The target is a putative pre-16S rRNA nuclease from Candidatus Dependentiae.

Target sequence: MRIMALDLGDAWVGTALTDQLRFFVKPYKTVAAADLEIFLTQALVQEKVSEVVVGYPKTMQGTESDQTRLVVATKERLQDMFPLIKWVLWDERLTSKQAQKIRSPKNKEEKLAQHSIAAAIILESYLPFSNQSIS

Starting binder sequence: QNAWDEFRRQIEALLEKSDSPRARRIVRRMLDFFQEEFEEYQAEFYNGRFGSYYRAFLEEGGGFDEEAMERARERFLAMVRKFLEENQ

Computed backbone of the complex, before any changes:
């Protein structure tokens, strides 16, 4: 069963998936924030997802911002809608420093891709701490 | 490709310790799956739908693909070790 990661933005949500045995992570799709619930209704079943990781944006000092509170509220609402899915908040400060080197997007296509890439970076950093059936 | 040679060597060493032909066949099928997923992973990073932006990110040292490969190989080895211990 796959893990999905979400990078929640104001206008866009980036997504990423593992393979079914959770060896590899790939960017998946970027969707409009308004369409997130409809997208998940189909994608979680279609891609056989059992776990969703939501990026958790804290400041470098570990404090919460307005964006942090919105992300937590969104995750809680989604968890109520999809209760059979394991929902995890994952601290985005735990990503590699190389993930922070993504250059600014030059056009709309790159802006959309940036969101899915960010979700993949979140999922890569989370994967070692996921379900420990492999250890 | 010393990392891939070491990976293969570790798999063969684990298979040599198993007395179960069935368990060895299952591990070989797991390895086939891993190889297929690796090939798809490479294709996505070099030729995938996220285009030149993703490739440029990876090529300019911003990528996580080499570390991701090391983690994927270690996850596979851990899965094989656990499976063989449980199916002796």
């Amino acid at each position: 069963m796959r893990i999905m990661a979400l990078d929640l933005g104001d206008a866009w949500v980036g997504t990423a998936l593992t393979d079914q045995l959770r060896f590899f992570v790939k960017p998946y799709k970027t969707v409009a924030a308004a369409d997130l619930e409809i997208f998940l209704t189909q994608a979680l079943v279609q891609e056989k997802v059992s776990e969703v990781v939501v990026g958790y944006p804290k400041t470098m000092q570990g404090t919460e911002s307005d964006q942090t509170r919105l992300v937590v509220a969104t995750k809680e609402r989604l968890q109520d809608m999809f209760p059979l899915i394991k929902w995890v908040l994952w601290d985005e400060r735990l990503t590699s420093k190389q993930a922070q080197k993504i250059r600014s997007p030059k056009n709309k296509e790159e802006k959309l891709a940036q969101h899915s890439i960010a979700a993949a970076i979140i999922l890569e950093s989370y994967l070692p701490f996921s379900n420990q059936s492999i250890s | 490709q010393n990392a891939w040679d070491e990976f293969r060597r570790q798999i063969e060493a684990l298979l040599e310790k198993s007395d179960s032909p069935r368990a060895r066949r299952i591990v070989r099928r797991m390895l086939d799956f891993f190889q297929e997923e690796f090939e798809e992973y490479q294709a996505e990073f070099y030729n995938g739908r996220f285009g030149s932006y993703y490739r440029a990110f990876l090529e300019e040292g911003g990528g996580f693909d080499e570390e991701a490969m090391e983690r994927a190989r270690e996850r596979f080895l851990a899965m094989v070790r656990k499976f063989l211990e449980e199916n002796q």

All structures, and all judgments of whether a mutation raises, lowers or preserves binding, are computed rather than measured.

## Step 1: M69R and M79L

When M69R and M79L are introduced into helix 4 of the starting binder, the predicted complex is tighter. M69 rests against target F24, whereas R69 has no lasting contact. L79 keeps the methionine's contact with target F23 but not with I134, and binder R75 loses its hydrogen bond to the F23 backbone. These losses do not explain the gain. The variant becomes the reference, the design on which further mutations are made and judged.

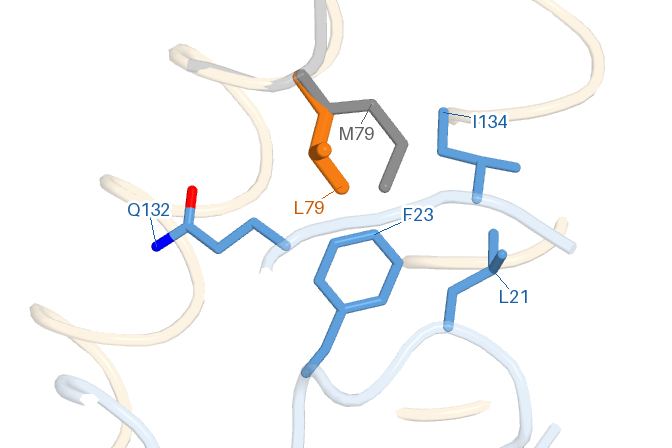
M79L beside target L21, F23, Q132 and I134, with the old side chain gray, the new one orange and target residues blue. In every panel, a dashed line is a polar contact in that particular model; the text counts only contacts that most of the models share.

## Step 2: Y41N and R75L

In the Y41N/R75L variant, the modelled interaction is greatly weakened. Y41, in helix 2, lies against target F24, a contact the smaller asparagine does not maintain. R75, in helix 4, hydrogen-bonds to the backbone of target L21 and R22 and touches R22, F23 and Q132. Leucine's side chain cannot form such bonds, and it meets target P128 in a different binding pose. Neither mutation is kept.

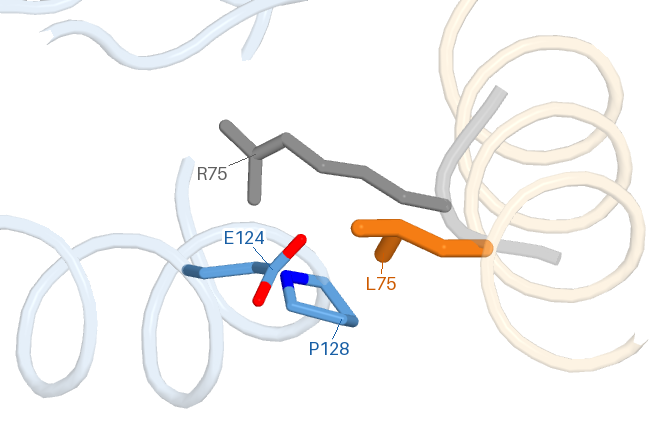
R75L with target E124 and P128, the old binder superimposed on the new pose.

## Step 3: E40Q and R75W

The predicted interaction between the target and the E40Q/R75W variant suffers severely. No reliable pose emerges, so only the former contacts are known. Glutamine removes the charge with which E40, in helix 2, forms a salt bridge to target K26. Tryptophan, like leucine, is probably a poor substitute for an arginine that donates hydrogen bonds to the target backbone. The reference stands.

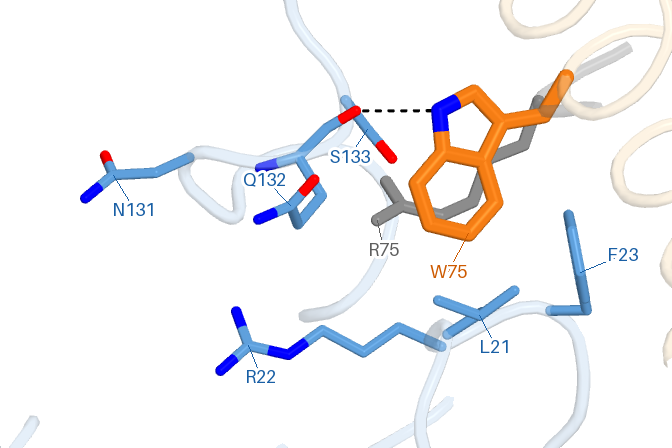
R75W near target L21, R22, F23 and Q132.

## Step 4: E37R and Y53K

In models of the complex, the E37R/Y53K variant binds far less favorably than the reference. E37, in helix 2, touches target F24 and the like-charged D19. Arginine might seem a better partner for D19, but it makes no persistent contact. Y53, in helix 3, nestles among target I102, R103, P105, E110, Q114 and I117 and hydrogen-bonds to the R103 backbone. K53 trades all this for a salt bridge to target E109.

The pose shifts, pairing binder E60 with target R103 but breaking the bridge from binder E40 to target K26. The new ion pairs apparently cannot replace a well-enclosed ring, and the variant is dropped.

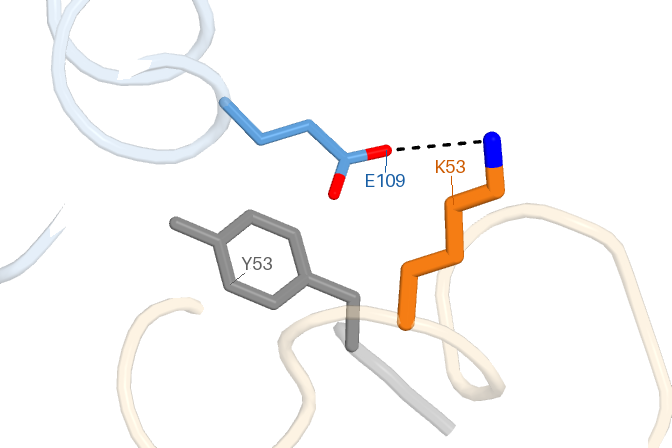
Y53K with target E109, the old binder superimposed on the new pose.

## Step 5: R71H and F76I

R71H and F76I, both in binder helix 4, are expected to lower affinity sharply. R71 forms a salt bridge with target E124, which the shorter, mostly neutral histidine is unlikely to sustain. F76 presses against target F23, and isoleucine offers a smaller, branched surface. The variant cannot be placed on the target with confidence and is discarded.

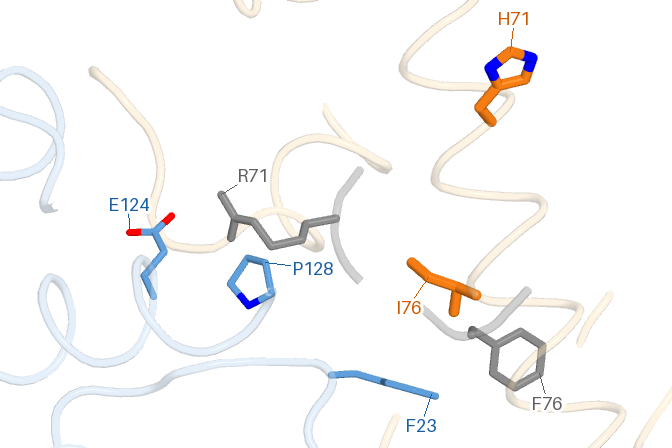
F76I and R71H with target F23, E124 and P128.

## Step 6: E37R and R49E

The combination of E37R and R49E likely disfavors complex formation by a wide margin. R49, in a binder loop, hydrogen-bonds to the backbone of target Y28 and lies along K29. Glutamate could complement that lysine's charge but cannot donate a hydrogen bond. With no trustworthy pose, there is again no sign that R37 pairs with target D19. The reference is retained.

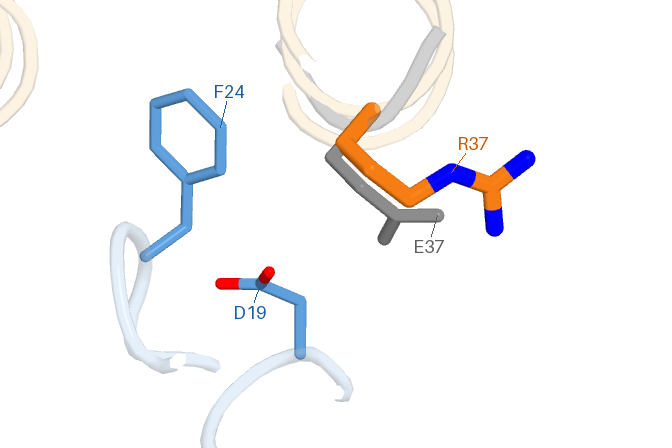
E37R beside target D19 and F24.

## Step 7: E37Y and Y53L

When E37Y and Y53L are introduced, the predicted complex is much weaker. Tyrosine removes the negative charge beside target D19 but adds bulk. Leucine keeps position 53 hydrophobic, yet lacks the reach and hydroxyl of the tyrosine lodged between target R103 and I117. The pose is unresolved, but together with Y53K the result suggests that this site prefers a large ring with a polar tip. Both mutations are set aside.

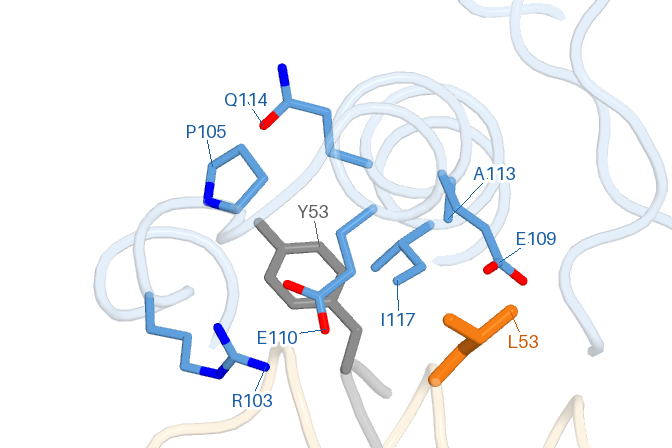
Y53L among target R103, P105, E110, Q114 and I117.

## Step 8: F34D and F38L

In the F34D/F38L variant, the computed interaction is drastically weakened. Both positions lie in helix 2, where F34 contacts target F23 and F24, and F38 contacts F24. Aspartate would put a charge against these nonpolar rings, while leucine offers less surface to cover them. Disruption of this aromatic cluster may be why no dependable pose is found. The reference is unchanged.

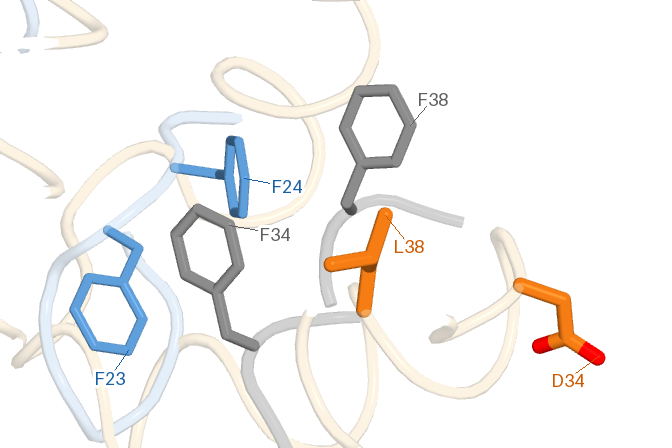
F34D and F38L with target F23 and F24, the variant superimposed on the earlier design's pose.

## Step 9: F33V and F57Q

The modelled interaction between the target and the F33V/F57Q variant suffers heavily. F33, in helix 2, spans target L21 and F23, but valine reaches only L21. F57, in helix 3, covers target A99, I102, I117 and I121. Glutamine keeps only I102 among these and turns to R103, hydrogen-bonding to its backbone. The binder shifts, gaining some contacts and losing others. Polar gains seem not to repay the lost hydrophobic cover, and neither mutation is adopted.

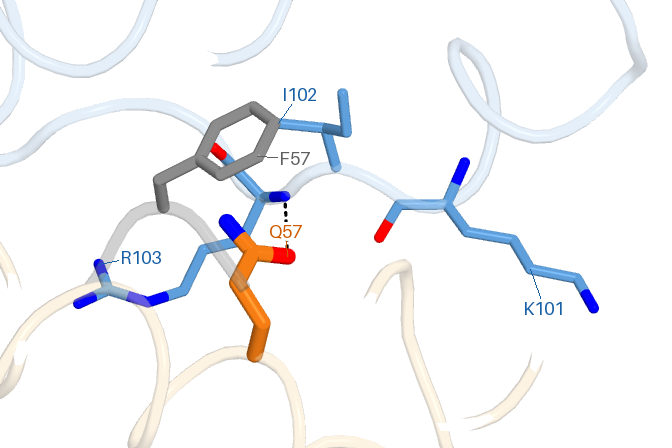
F57Q with target K101, I102 and R103, the old binder superimposed on the new pose.

## Step 10: F34S and F76M

In models of the complex, the F34S/F76M variant binds much less favorably than the reference. Serine is too small to cover target F23 and F24 as F34 does, and methionine replaces another ring next to F23 with a flexible chain. The binder's placement is uncertain, but as serine is neutral, lost aromatic surface is a plausible cause shared with F34D and F76I. The variant is rejected.

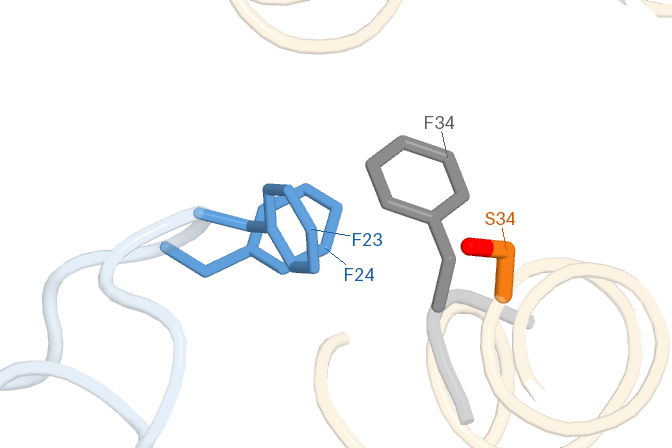
F34S with target F23 and F24, the variant superimposed on the earlier design's pose.

## Step 11: F50M and G61A

F50M and G61A, both at loop positions in the binder, are expected to lower affinity. F50 fits against target P27, Y28, A113 and S116, of which methionine retains only P27. A61 makes firmer contact with target Q98 than glycine does, and binder Y53 picks up target A113. However, binder E40 and R49 lose their links to target K26 and Y28. The broad ring at position 50 may help seat this region, and the reference is kept.

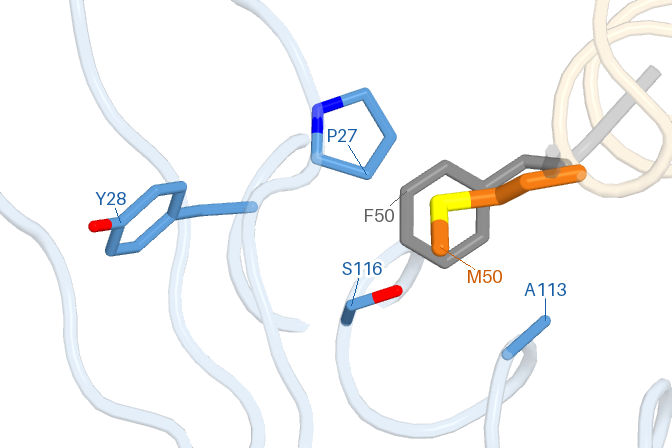
F50M beside target P27, Y28, A113 and S116.

## Step 12: F33W and F38V

F33W with F38V likely disfavors complex formation strongly. Although larger than phenylalanine, W33 holds target L21 and loses F23, just as valine does. V38 still touches target F24, but binder F34 no longer does. Fit around the target's rings thus appears to matter more than hydrophobicity alone. The mutations are not carried forward.

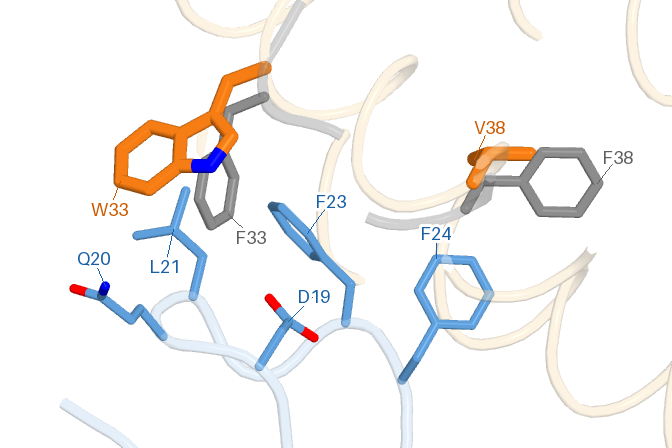
F33W and F38V near target L21, F23 and F24.

## Step 13: F64M and A72T

When F64M and A72T are introduced into helix 4, the predicted complex is far weaker. Methionine replaces a ring that lies against target E124. A72 sits against target F23 and F24, where the branched, polar threonine may be too bulky. No credible pose is available to test this, and the reference stays.

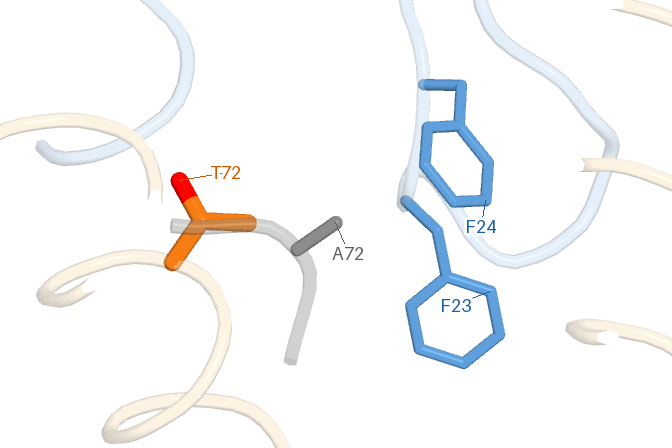
A72T with target F23 and F24, the variant superimposed on the earlier design's pose.

## Step 14: S52D and E67R

In the S52D/E67R variant, the predicted interaction is greatly strengthened. S52, in helix 3, grazes target R103 and E110, and aspartate brushes only R103. E67, in helix 4, has no stable contact, whereas arginine lightly touches target Q98 and E124. Both new charges complement a nearby target residue, although neither forms a salt bridge.

Helix 4 also engages more fully: binder F64 gains target I121, A68 gains E124, and R71 hydrogen-bonds to the F23 backbone. Better electrostatics at the rim may allow this closer fit, but the mutations' contributions cannot be separated. This variant becomes the reference.

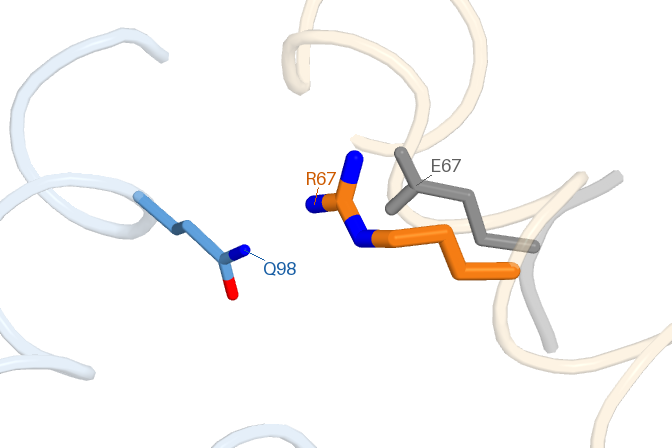
E67R near target Q98.

## Step 15: F33K and Y54P

The computed interaction between the target and the F33K/Y54P variant suffers badly. K33 only skims target L21 and, like the other replacements here, loses F23. Y54, in helix 3, bridges target P27 and I117, while proline meets E109 in a shifted pose. Proline removes the aromatic ring and lacks the backbone hydrogen-bond donor a helix uses, so it may also distort the binder. The reference is retained.

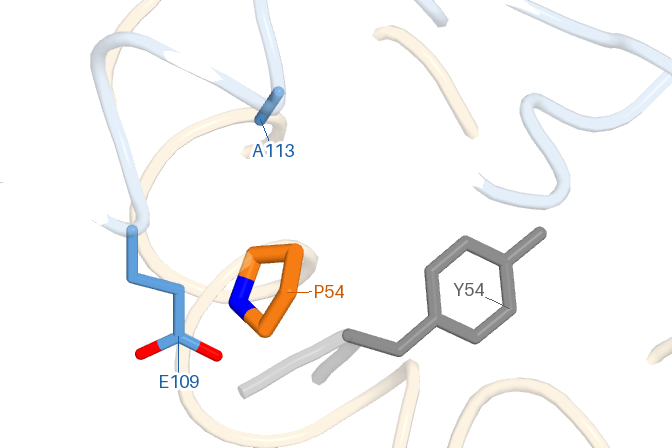
Y54P with target E109 and A113, the old binder superimposed on the new pose.

## Step 16: Y54P and A68V

In models of the complex, the Y54P/A68V variant binds far less favorably than the reference. P54 again gives up target P27 and I117, this time touching E110. In helix 4, V68 contacts target F24 in place of E124, and binder R71 loses its hydrogen bond to the F23 backbone and its packing against E124 and L127. Either mutation could unsettle the fit, and both are dropped.

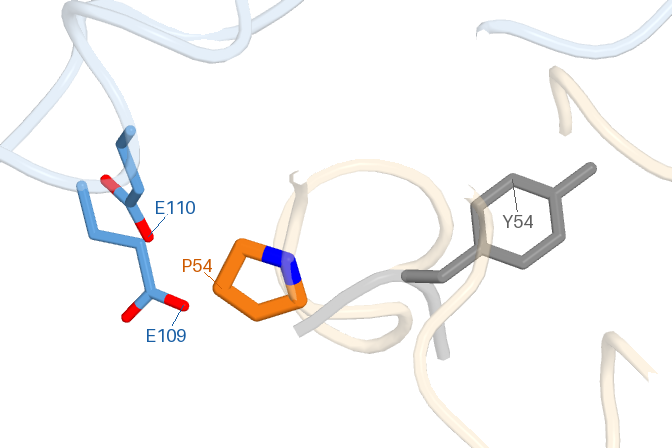
Y54P with target E109 and E110, the old binder superimposed on the new pose.

## Step 17: E37L and Y54P

E37L and Y54P are expected to lower affinity substantially. Leucine removes the like charge beside target D19 and exchanges contact with F24 for L21. P54 scarcely reaches target I117, and binder R75 loses its hydrogen bond to target Q132. Proline is common to this and the previous two steps, making it the likelier cause, though it is never tested alone. The variant is not adopted.

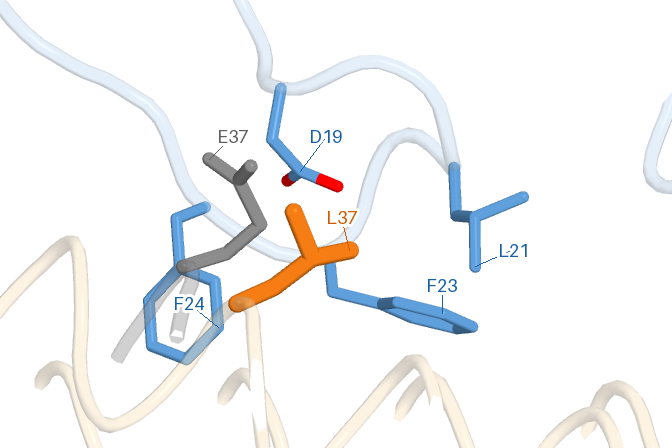
E37L near target D19, L21, F23 and F24.

## The resulting design

The best design is the step 14 variant, carrying S52D, E67R, M69R and M79L. It is predicted to bind far better than the starting binder, and its interface is modelled with confidence.

Final binder sequence: QNAWDEFRRQIEALLEKSDSPRARRIVRRMLDFFQEEFEEYQAEFYNGRFGDYYRAFLEEGGGFDERARERARERFLALVRKFLEENQ

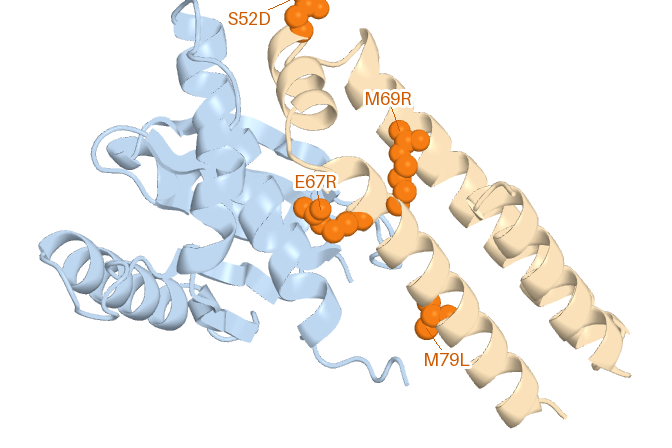
The whole final complex, with the target pale blue, the binder pale orange and side chains that differ from the start as orange spheres.

## What the target wants from a binder

Because mutations come in pairs, individual preferences are inferred. The predictions favor enclosing target F23 and F24 with binder F33, F34, F38, Y41 and F76, alongside a small alanine at 72 and leucine at 79. They also favor aromatic side chains at binder 50, 53, 54, 57 and 64, covering the target surface around P27, I102, I117 and I121.

Among polar contacts, the predictions favor arginines at binder 49, 71 and 75 for hydrogen bonds to the target backbone, and salt bridges from binder E40 to target K26 and binder R71 to target E124. At the rim, they favor the combination of binder D52 near target R103 and binder R67 near target E124.

They disfavor shrinking, enlarging or charging the rings around target F23 and F24, trading aromatic packing for isolated polar contacts, and placing proline in helix 3. Binder E37 remains beside the like-charged target D19, and no variant that replaces it improves predicted binding.